Researcher: The surface this nanobody covers is a loop and the helical stretches beside it, on a DUF3870 domain-containing protein from a Syntrophomonadaceae bacterium.

The target sequence is: MQKEGLENKVKPENTSRELLFITGYGKLPLTSAASKVYEAIVVAVTIDPTTSIIVEADTNLVTGLGRNFLKGLIEGYCLELGVEGLEERLEKRYHGSARRALITALYNIYNRYVAYQKQASVEDLD

The starting nanobody is: EVQLVESGGGVVQPGGSLRLSCVASRIDLEEIPMAWYRQTPGNQRDWLATIAISGAKGYADSVKGRFTVSRDNAKNTVYLQMNSLRPEDTALYYCRDSLRRYWGQGTLVTVSS

A model of the two together, with the target as the first chain:
Amino acid sequence: MQKEGLENKVKPENTSRELLFITGYGKLPLTSAASKVYEAIVVAVTIDPTTSIIVEADTNLVTGLGRNFLKGLIEGYCLELGVEGLEERLEKRYHGSARRALITALYNIYNRYVAYQKQASVEDLD
Amino acid sequence: EVQLVESGGGVVQPGGSLRLSCVASRIDLEEIPMAWYRQTPGNQRDWLATIAISGAKGYADSVKGRFTVSRDNAKNTVYLQMNSLRPEDTALYYCRDSLRRYWGQGTLVTVSS
Repeated sequence: MQKEGLENKVKPENTSRELLFITGYGKLPLTSAASKVYEAIVVAVTIDPTTSIIVEADTNLVTGLGRNFLKGLIEGYCLELGVEGLEERLEKRYHGSARRALITALYNIYNRYVAYQKQASVEDLD
Repeated sequence: EVQLVESGGGVVQPGGSLRLSCVASRIDLEEIPMAWYRQTPGNQRDWLATIAISGAKGYADSVKGRFTVSRDNAKNTVYLQMNSLRPEDTALYYCRDSLRRYWGQGTLVTVSS
């Protein structure tokens, strides 16, 4: 939380709108799918609905290194352009067992964001 | 039932151009973000381009500057303009909604020297 200077530099065109909070999840089999034991992999994002930019991202990955790495891949991405670019980043750079679950979670988030955009365009912007 | 039909593939020489079309039925493409993919033999489908509901566009690095996605809402059609084609662009090309619900059948592009 920064106050001095940074608060004065909050983009004026974005200060009149609240960020959206959206989550998505995927299933990670712990040993095999046949065991029916799964871990829920959660991705949570805040999004500026005027720019569609993901402002902050977090995950329930076990290690802080993994969570921070995922934040770096996801934050700043323009979600309006779809998740395919993020999927490509994950396939190339994330070599953990949760990769497919993370991708599923991101598509969950995208589906919810598209639904929000349709509702917002129909009902009026705040 | 929803159908996505790609067309416009064919044989072209290196450096040539093609425009692919993806026509939809029973869904309104204006309200759905759409993407193009391609698949080479023995490989997974690779994402190429996305066009958002707003008309904003995103591209994979491998095609940026050479391919352009666009949409004609009156014709319920999404296009992929492919310029400066290379032999490695030879593939089966698909359109798909970015919510991963529907695939087209694919159209074959062959770039032969």

What is that surface like?

Modeller: Numbering each chain sequentially, without an antibody scheme, the target's loop includes Cys78, Glu80, Leu81 and Gly82. Its helices present acidic residues such as Glu84 and Glu88, along with Tyr107, Tyr110, Asn111 and Val114. Every structure and binding outcome here comes from computation, not experiment. Each mutant is compared with the template, the best design so far. Initially that is the starting nanobody, which the predictions cannot place reliably on the target.

Researcher: What does Ser54Ile do in the binder's CDR2?

Modeller: It ranks lower. A small hydroxyl side chain becomes a branched hydrocarbon, but neither version has a dependable placement, so contacts cannot explain the drop. The template keeps Ser54.

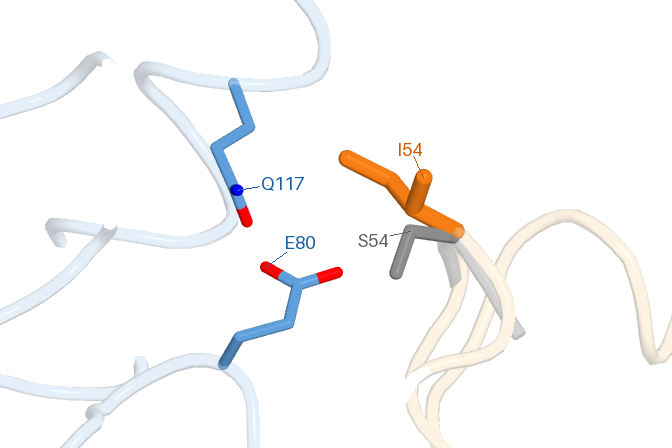
Ser54Ile is shown with target Glu80 and Gln117, with the old side chain gray, the new one orange and target residues blue. Only one of the repeated predictions is pictured each time, with dashes for its possible hydrogen bonds; the description keeps to bonds found in a majority of the models.

Researcher: How about Pro33Phe and Ala35Asn in CDR1, with Leu99Val in CDR3?

Modeller: The predicted effect is negative. The mutant adds an aromatic ring and an amide and shortens a hydrophobic side chain. Its docking stays uncertain, no single mutation can be blamed, and none is kept.

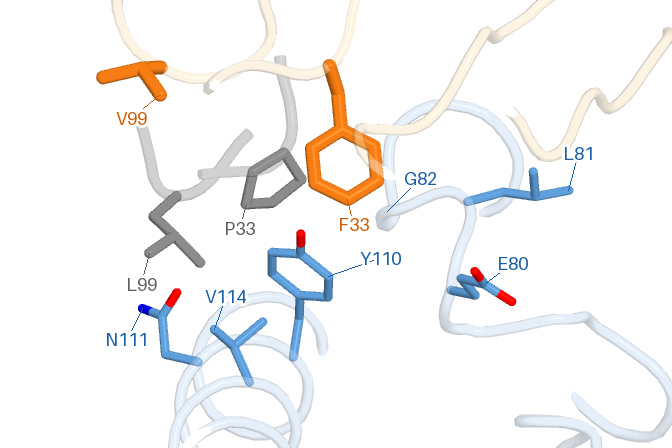
Pro33Phe and Leu99Val appear with target Glu80, Leu81, Gly82, Tyr110, Asn111 and Val114.

Researcher: And Leu99Ala alone?

Modeller: That is expected to hurt. Alanine removes most of the hydrophobic surface at this CDR3 position, though no trustworthy complex shows what it might have met. Leu99 stays.

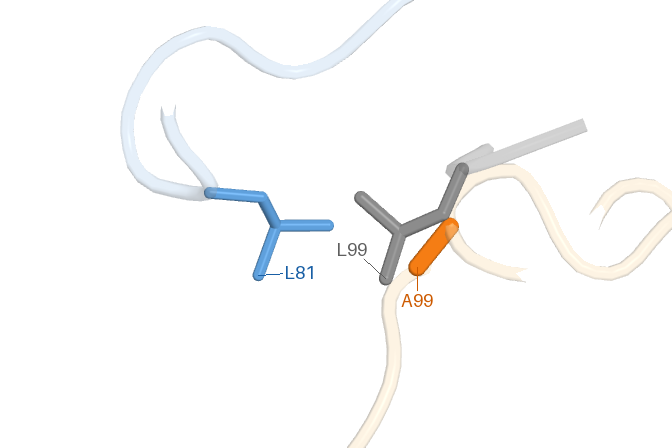
Leu99Ala is drawn with target Leu81, the old binder laid onto the new pose.

Researcher: What about Pro33Asp, Ser54Val and Ser98Ala, one in each CDR?

Modeller: This mutant ranks worse and is dropped. It removes two hydroxyls and adds a negative charge. That charge might suit an acidic surface poorly, but the placement is too uncertain to tell.

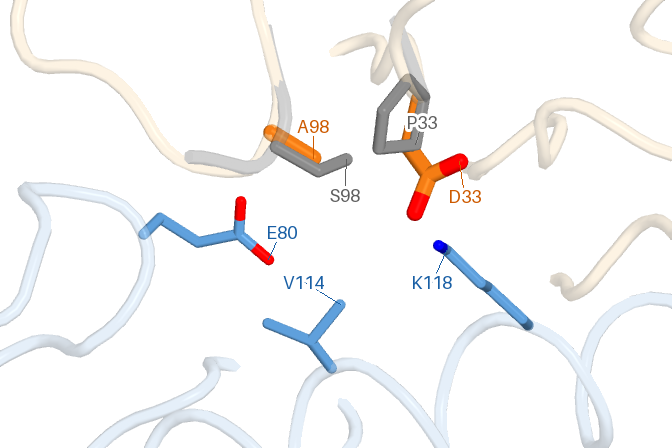
Ser98Ala and Pro33Asp are shown with target Glu80, Val114 and Lys118, the old binder overlaid on the new pose.

Researcher: How does Arg100Tyr fare in CDR3?

Modeller: The modelled interaction gets weaker. A flexible, positive side chain becomes a neutral aromatic one, with no reliable contacts before or after to interpret. The template is unchanged.

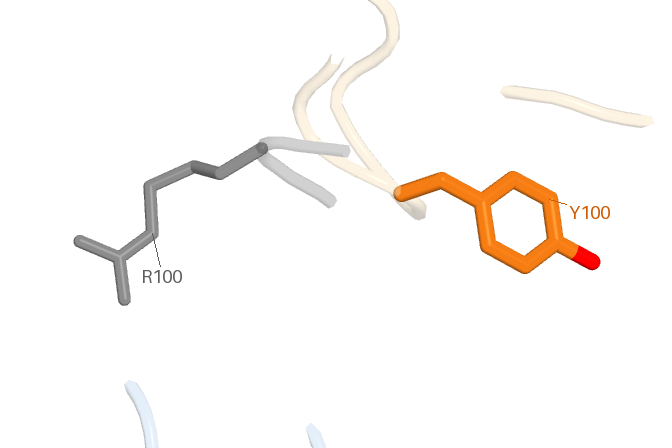
Arg100Tyr is shown with the old binder laid onto the new pose and no target residue near enough to draw.

Researcher: What happens with Ala56Glu in CDR2?

Modeller: It ranks lower, so Ala56 remains. Repulsion from the target's glutamates is conceivable, but without a settled complex that is only a guess.

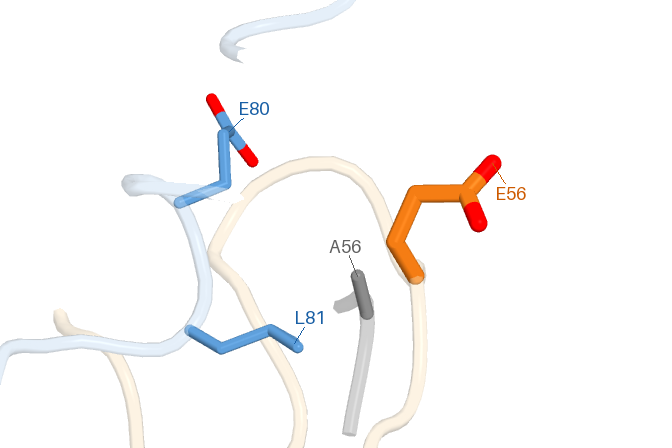
Ala56Glu appears with target Glu80 and Leu81.

Researcher: Suppose Pro33Met in CDR1 comes with Ser98Met and Leu99Asn in CDR3?

Modeller: Together they are expected to hurt, and are discarded. Two flexible, nonpolar side chains come in while position 99 turns polar. The binder still has no clear position, so the cause is unresolved.

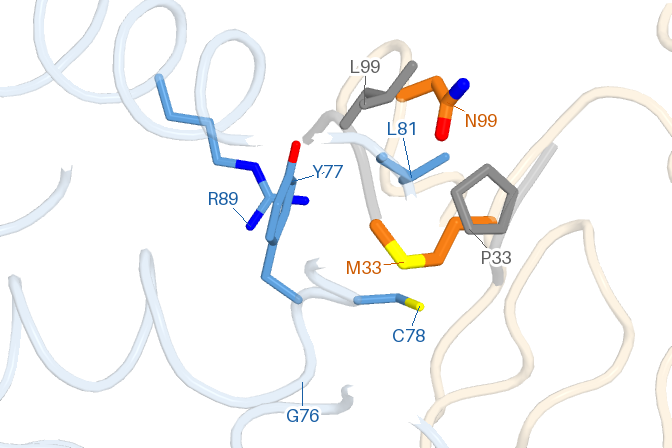
Pro33Met and Leu99Asn are drawn with target Gly76, Tyr77, Cys78, Leu81 and Arg89, the old binder overlaid on the new pose.

Researcher: And Glu31Trp and Pro33Leu in CDR1, plus Lys57Trp in CDR2?

Modeller: The combination ranks worse. Replacing two charges with large rings and proline with leucine supplies much hydrophobic surface, yet no convincing interface emerges. None carries forward.

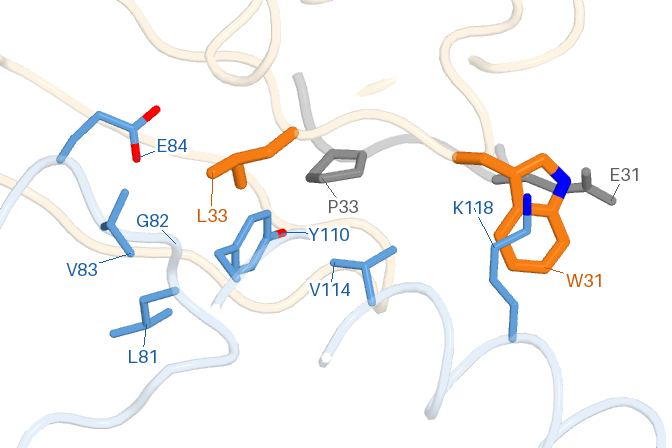
Pro33Leu and Glu31Trp are shown with target Leu81, Gly82, Val83, Glu84, Tyr110, Val114 and Lys118.

Researcher: What does Arg100Asn do?

Modeller: Its predicted effect is negative, and Arg100 stays. Like tyrosine, asparagine removes a positive charge from CDR3, which might matter against an acidic patch, but there are no dependable contacts to support that.

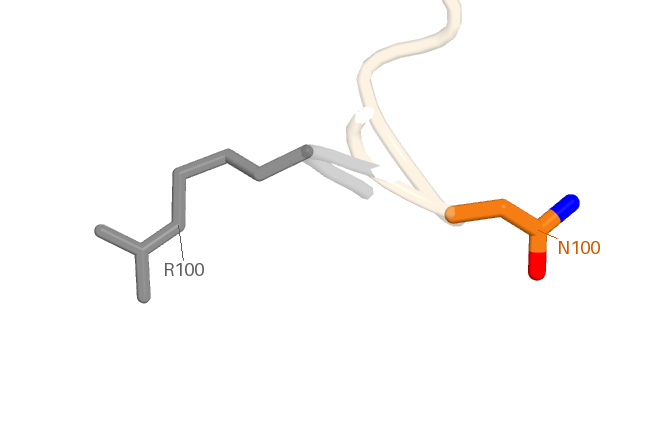
Arg100Asn appears with the old binder laid onto the new pose and no target residue within drawing range.

Researcher: How about Ala35Pro, Thr50Asn and Ser98Asp, spread across the three CDRs?

Modeller: The mutant ranks lower and is set aside. Proline constrains the backbone, asparagine adds an amide and aspartate adds negative charge. With the docking still doubtful, their effects cannot be separated.

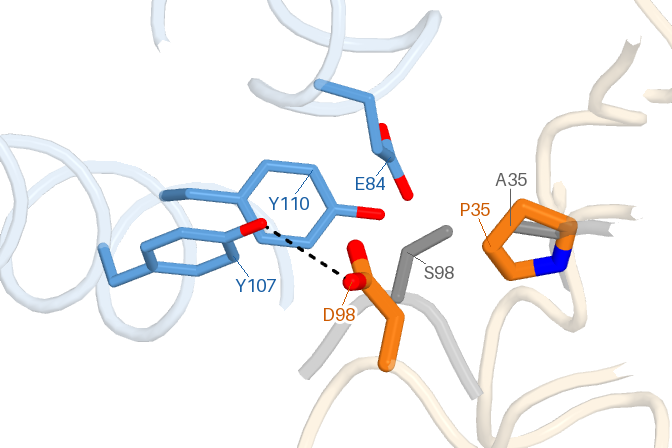
Ser98Asp and Ala35Pro are drawn with target Glu84, Tyr107 and Tyr110.

Researcher: What about Pro33Thr alone in CDR1?

Modeller: It ranks far higher and becomes the template. The binder now has a credible placement, with Thr33 hydrogen bonding to the backbone of target Glu80 and resting against Leu81. Proline cannot donate a hydrogen bond, whereas threonine offers a hydroxyl and a methyl on a compact side chain. That pairing plausibly suits a loop with exposed backbone beside a leucine. The earlier substitutions here all came with other mutations, so they are not clean comparisons.

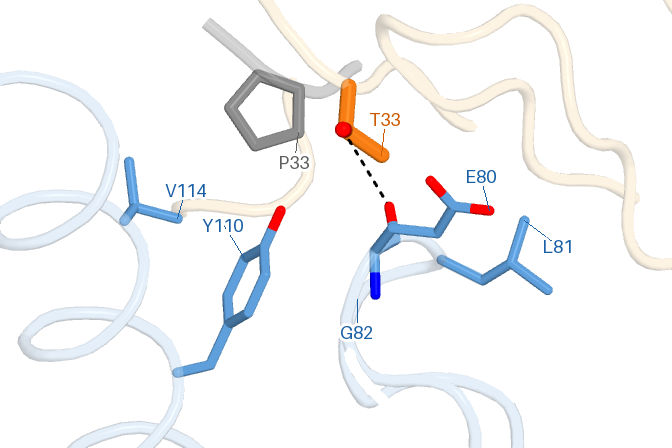
Pro33Thr is shown with target Glu80, Leu81, Gly82, Tyr110 and Val114.

Researcher: From that template, what does Thr33Arg do?

Modeller: The modelled interaction gets weaker. Arg33 lies against target Leu81 and Gly82, forms a salt bridge with Glu84 and hydrogen bonds to Tyr110, but the bond to the Glu80 backbone disappears. Binder Ser98 also loses its bond to Glu84, and both Ser98 and Leu99 lose their packing against Tyr110. The long arginine seems to compete with CDR3 for the same partners. Thr33 stays.

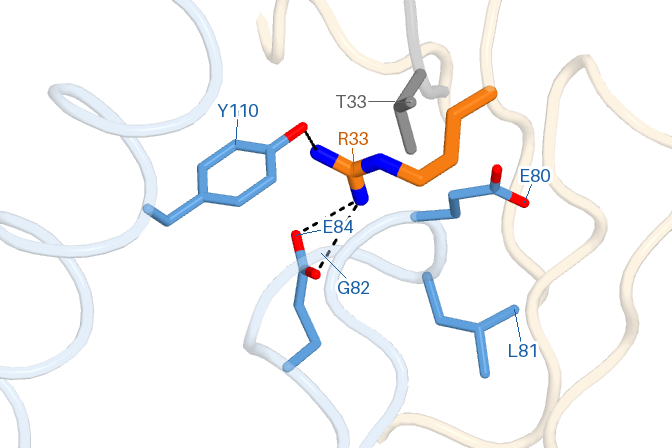
Thr33Arg appears with target Glu80, Leu81, Gly82, Glu84 and Tyr110.

Researcher: And Lys57Trp in CDR2, with Ser98Phe and Leu99Val in CDR3?

Modeller: That mutant ranks far worse, and its placement becomes unreliable. In the template, Lys57 only grazes target Leu81, but Ser98 hydrogen bonds to Glu84 and sits against Tyr110, while Leu99 nestles against Tyr110, Asn111 and Val114. Phenylalanine lacks serine's hydroxyl and valine has less reach than leucine, so CDR3 is the likelier source, though nothing isolates it. All three are rejected.

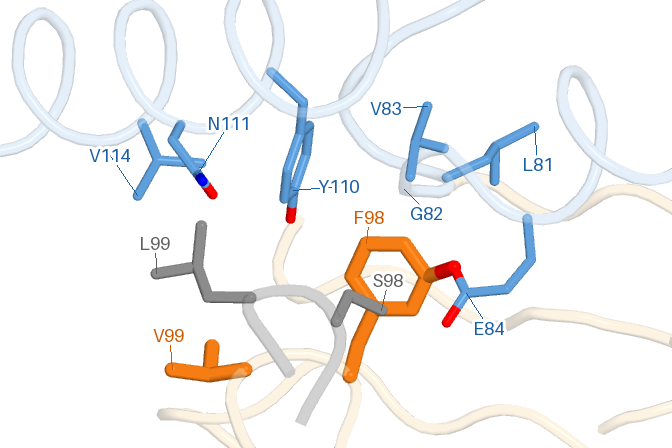
Ser98Phe and Leu99Val are drawn with target Leu81, Gly82, Val83, Glu84, Tyr110, Asn111 and Val114.

Researcher: What happens with Ser98Gly by itself?

Modeller: The predicted effect is strongly negative. Glycine loses the hydrogen bond to target Glu84 and only brushes that residue and Tyr110. Binder Thr33 also stops packing against Leu81, and Leu99 against Asn111. Serine's hydroxyl probably helps hold the wider interface in place, and glycine's flexibility may add to the loss. Ser98 is retained.

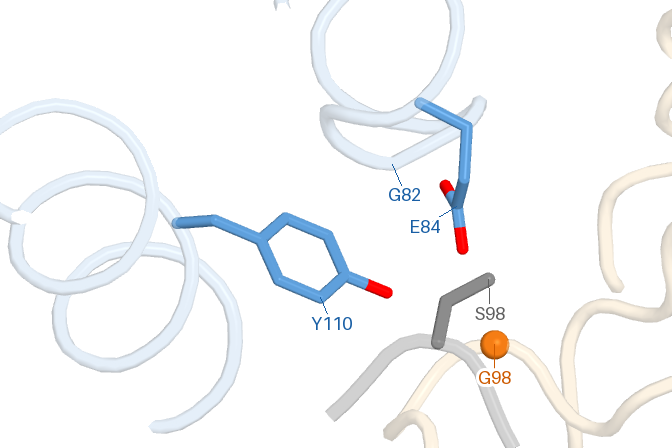
Ser98Gly is shown with target Gly82, Glu84 and Tyr110.

Researcher: How about Ile32Leu in CDR1, Ala56Lys in CDR2 and Arg100Tyr in CDR3?

Modeller: This mutant ranks better, and the template takes all three. Position 32 has no consistent target contact either way. Where Ala56 just skimmed target Glu80 and Leu81, Lys56 lies against both and Cys78. Tyr100 gives up arginine's contact with Tyr107 and only grazes Lys118. Elsewhere, binder Ala35 and Tyr37 now meet Glu84, and Arg96 gains a salt bridge to it.

Lysine's long, positively tipped chain plausibly suits this partly hydrophobic, partly acidic loop, but no mutant isolates its contribution. Arg100Tyr ranks lower alone in the starting design, so it may be a passenger here or depend on its context.

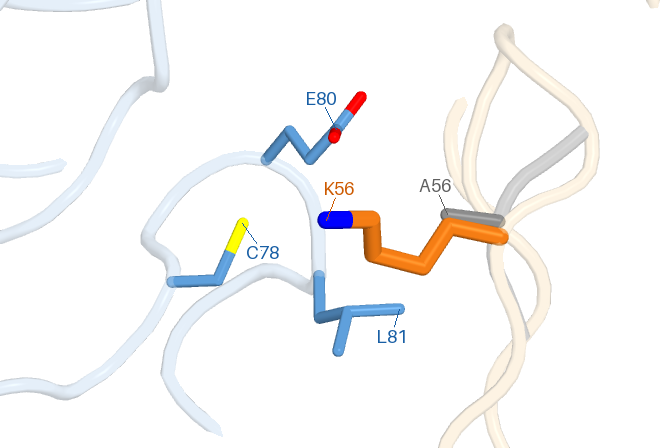
Ala56Lys appears with target Cys78, Glu80 and Leu81.

Researcher: What does Gly58Lys do in CDR2?

Modeller: The modelled interaction gets much weaker. Gly58 has only a glancing contact with target Leu81, yet with lysine the binder can no longer be placed reliably. There may be no room for a long side chain, or CDR2 may need glycine's backbone freedom; the contacts do not settle it. Gly58 stays.

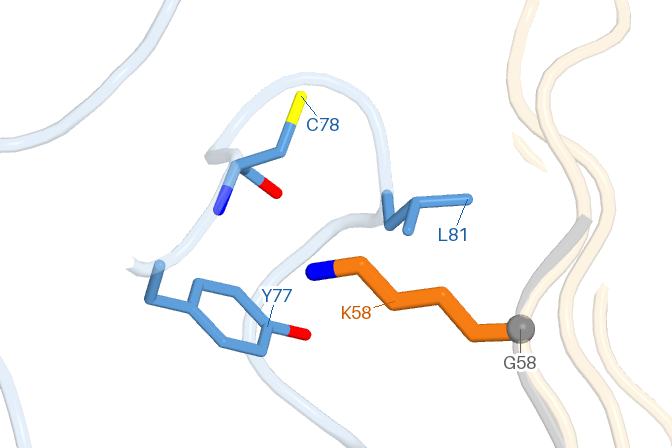
Gly58Lys is drawn with target Tyr77, Cys78 and Leu81, the mutant laid onto the earlier design's pose.

Researcher: And Leu29Ile and Thr33Val in CDR1, with Lys57Thr in CDR2?

Modeller: They are expected to hurt, and the template stands. Position 29 remains without a lasting target contact, and position 57 still just skims Leu81. Val33 keeps the packing against Leu81 but loses the bond to the Glu80 backbone, while binder Lys56 loses Cys78. Valine resembles threonine with a methyl in place of the hydroxyl, so that hydroxyl is a likely factor, although the other mutations could contribute.

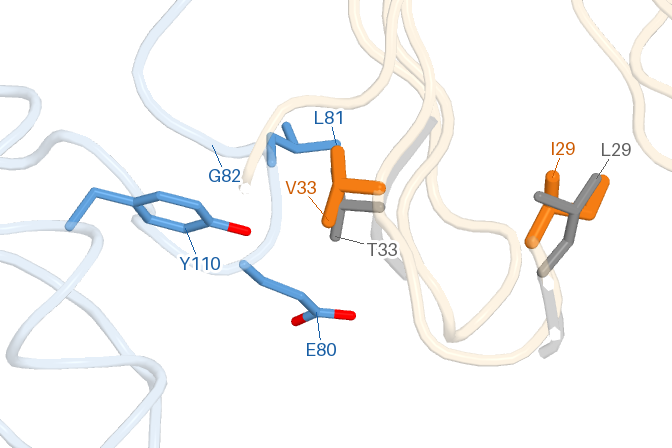
Thr33Val and Leu29Ile are shown with target Glu80, Leu81, Gly82 and Tyr110.

Researcher: Which design is best overall?

Modeller: The one carrying Ile32Leu, Pro33Thr, Ala56Lys and Arg100Tyr. It ranks far higher than the start, and its interface is predicted with confidence.

Its sequence is: EVQLVESGGGVVQPGGSLRLSCVASRIDLEELTMAWYRQTPGNQRDWLATIAISGKKGYADSVKGRFTVSRDNAKNTVYLQMNSLRPEDTALYYCRDSLYRYWGQGTLVTVSS

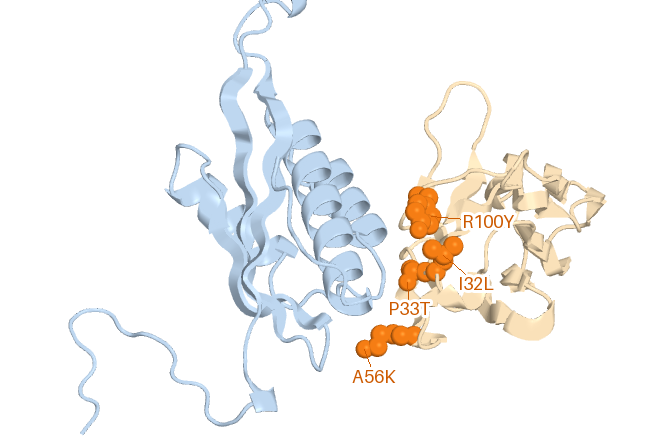
The whole final complex is shown with the target pale blue, the binder pale orange and side chains that differ from the start as orange spheres.

Researcher: So what does this target want from a binder?

Modeller: At the target's loop, the predictions favor a compact hydrogen bond donor at binder position 33, with threonine meeting the Glu80 backbone and Leu81. CDR2 surrounds the same loop: Ser54 hydrogen bonds to Glu80, Ala52 lies against it, Thr50 meets Leu81, and the long Lys56 spans Cys78, Glu80 and Leu81.

At target Glu84, they favor a small hydroxyl and a positive charge, supplied by binder Ser98 and Arg96. Binder Ala35, Tyr37 and Trp47 gather around that glutamate, with Trp47 extending to Gly85 and Glu88. Further along, the hydrophobic Leu99 covers target Tyr110, Asn111 and Val114, while Tyr107 hydrogen bonds with binder Arg96 and rests against Arg101.

The predictions disfavor removing the hydroxyl at binder position 98, putting lysine in place of Gly58 and, less certainly, shortening Leu99 or dropping the hydroxyl at 33. They also disfavor arginine at 33, where a new salt bridge comes at the expense of existing contacts.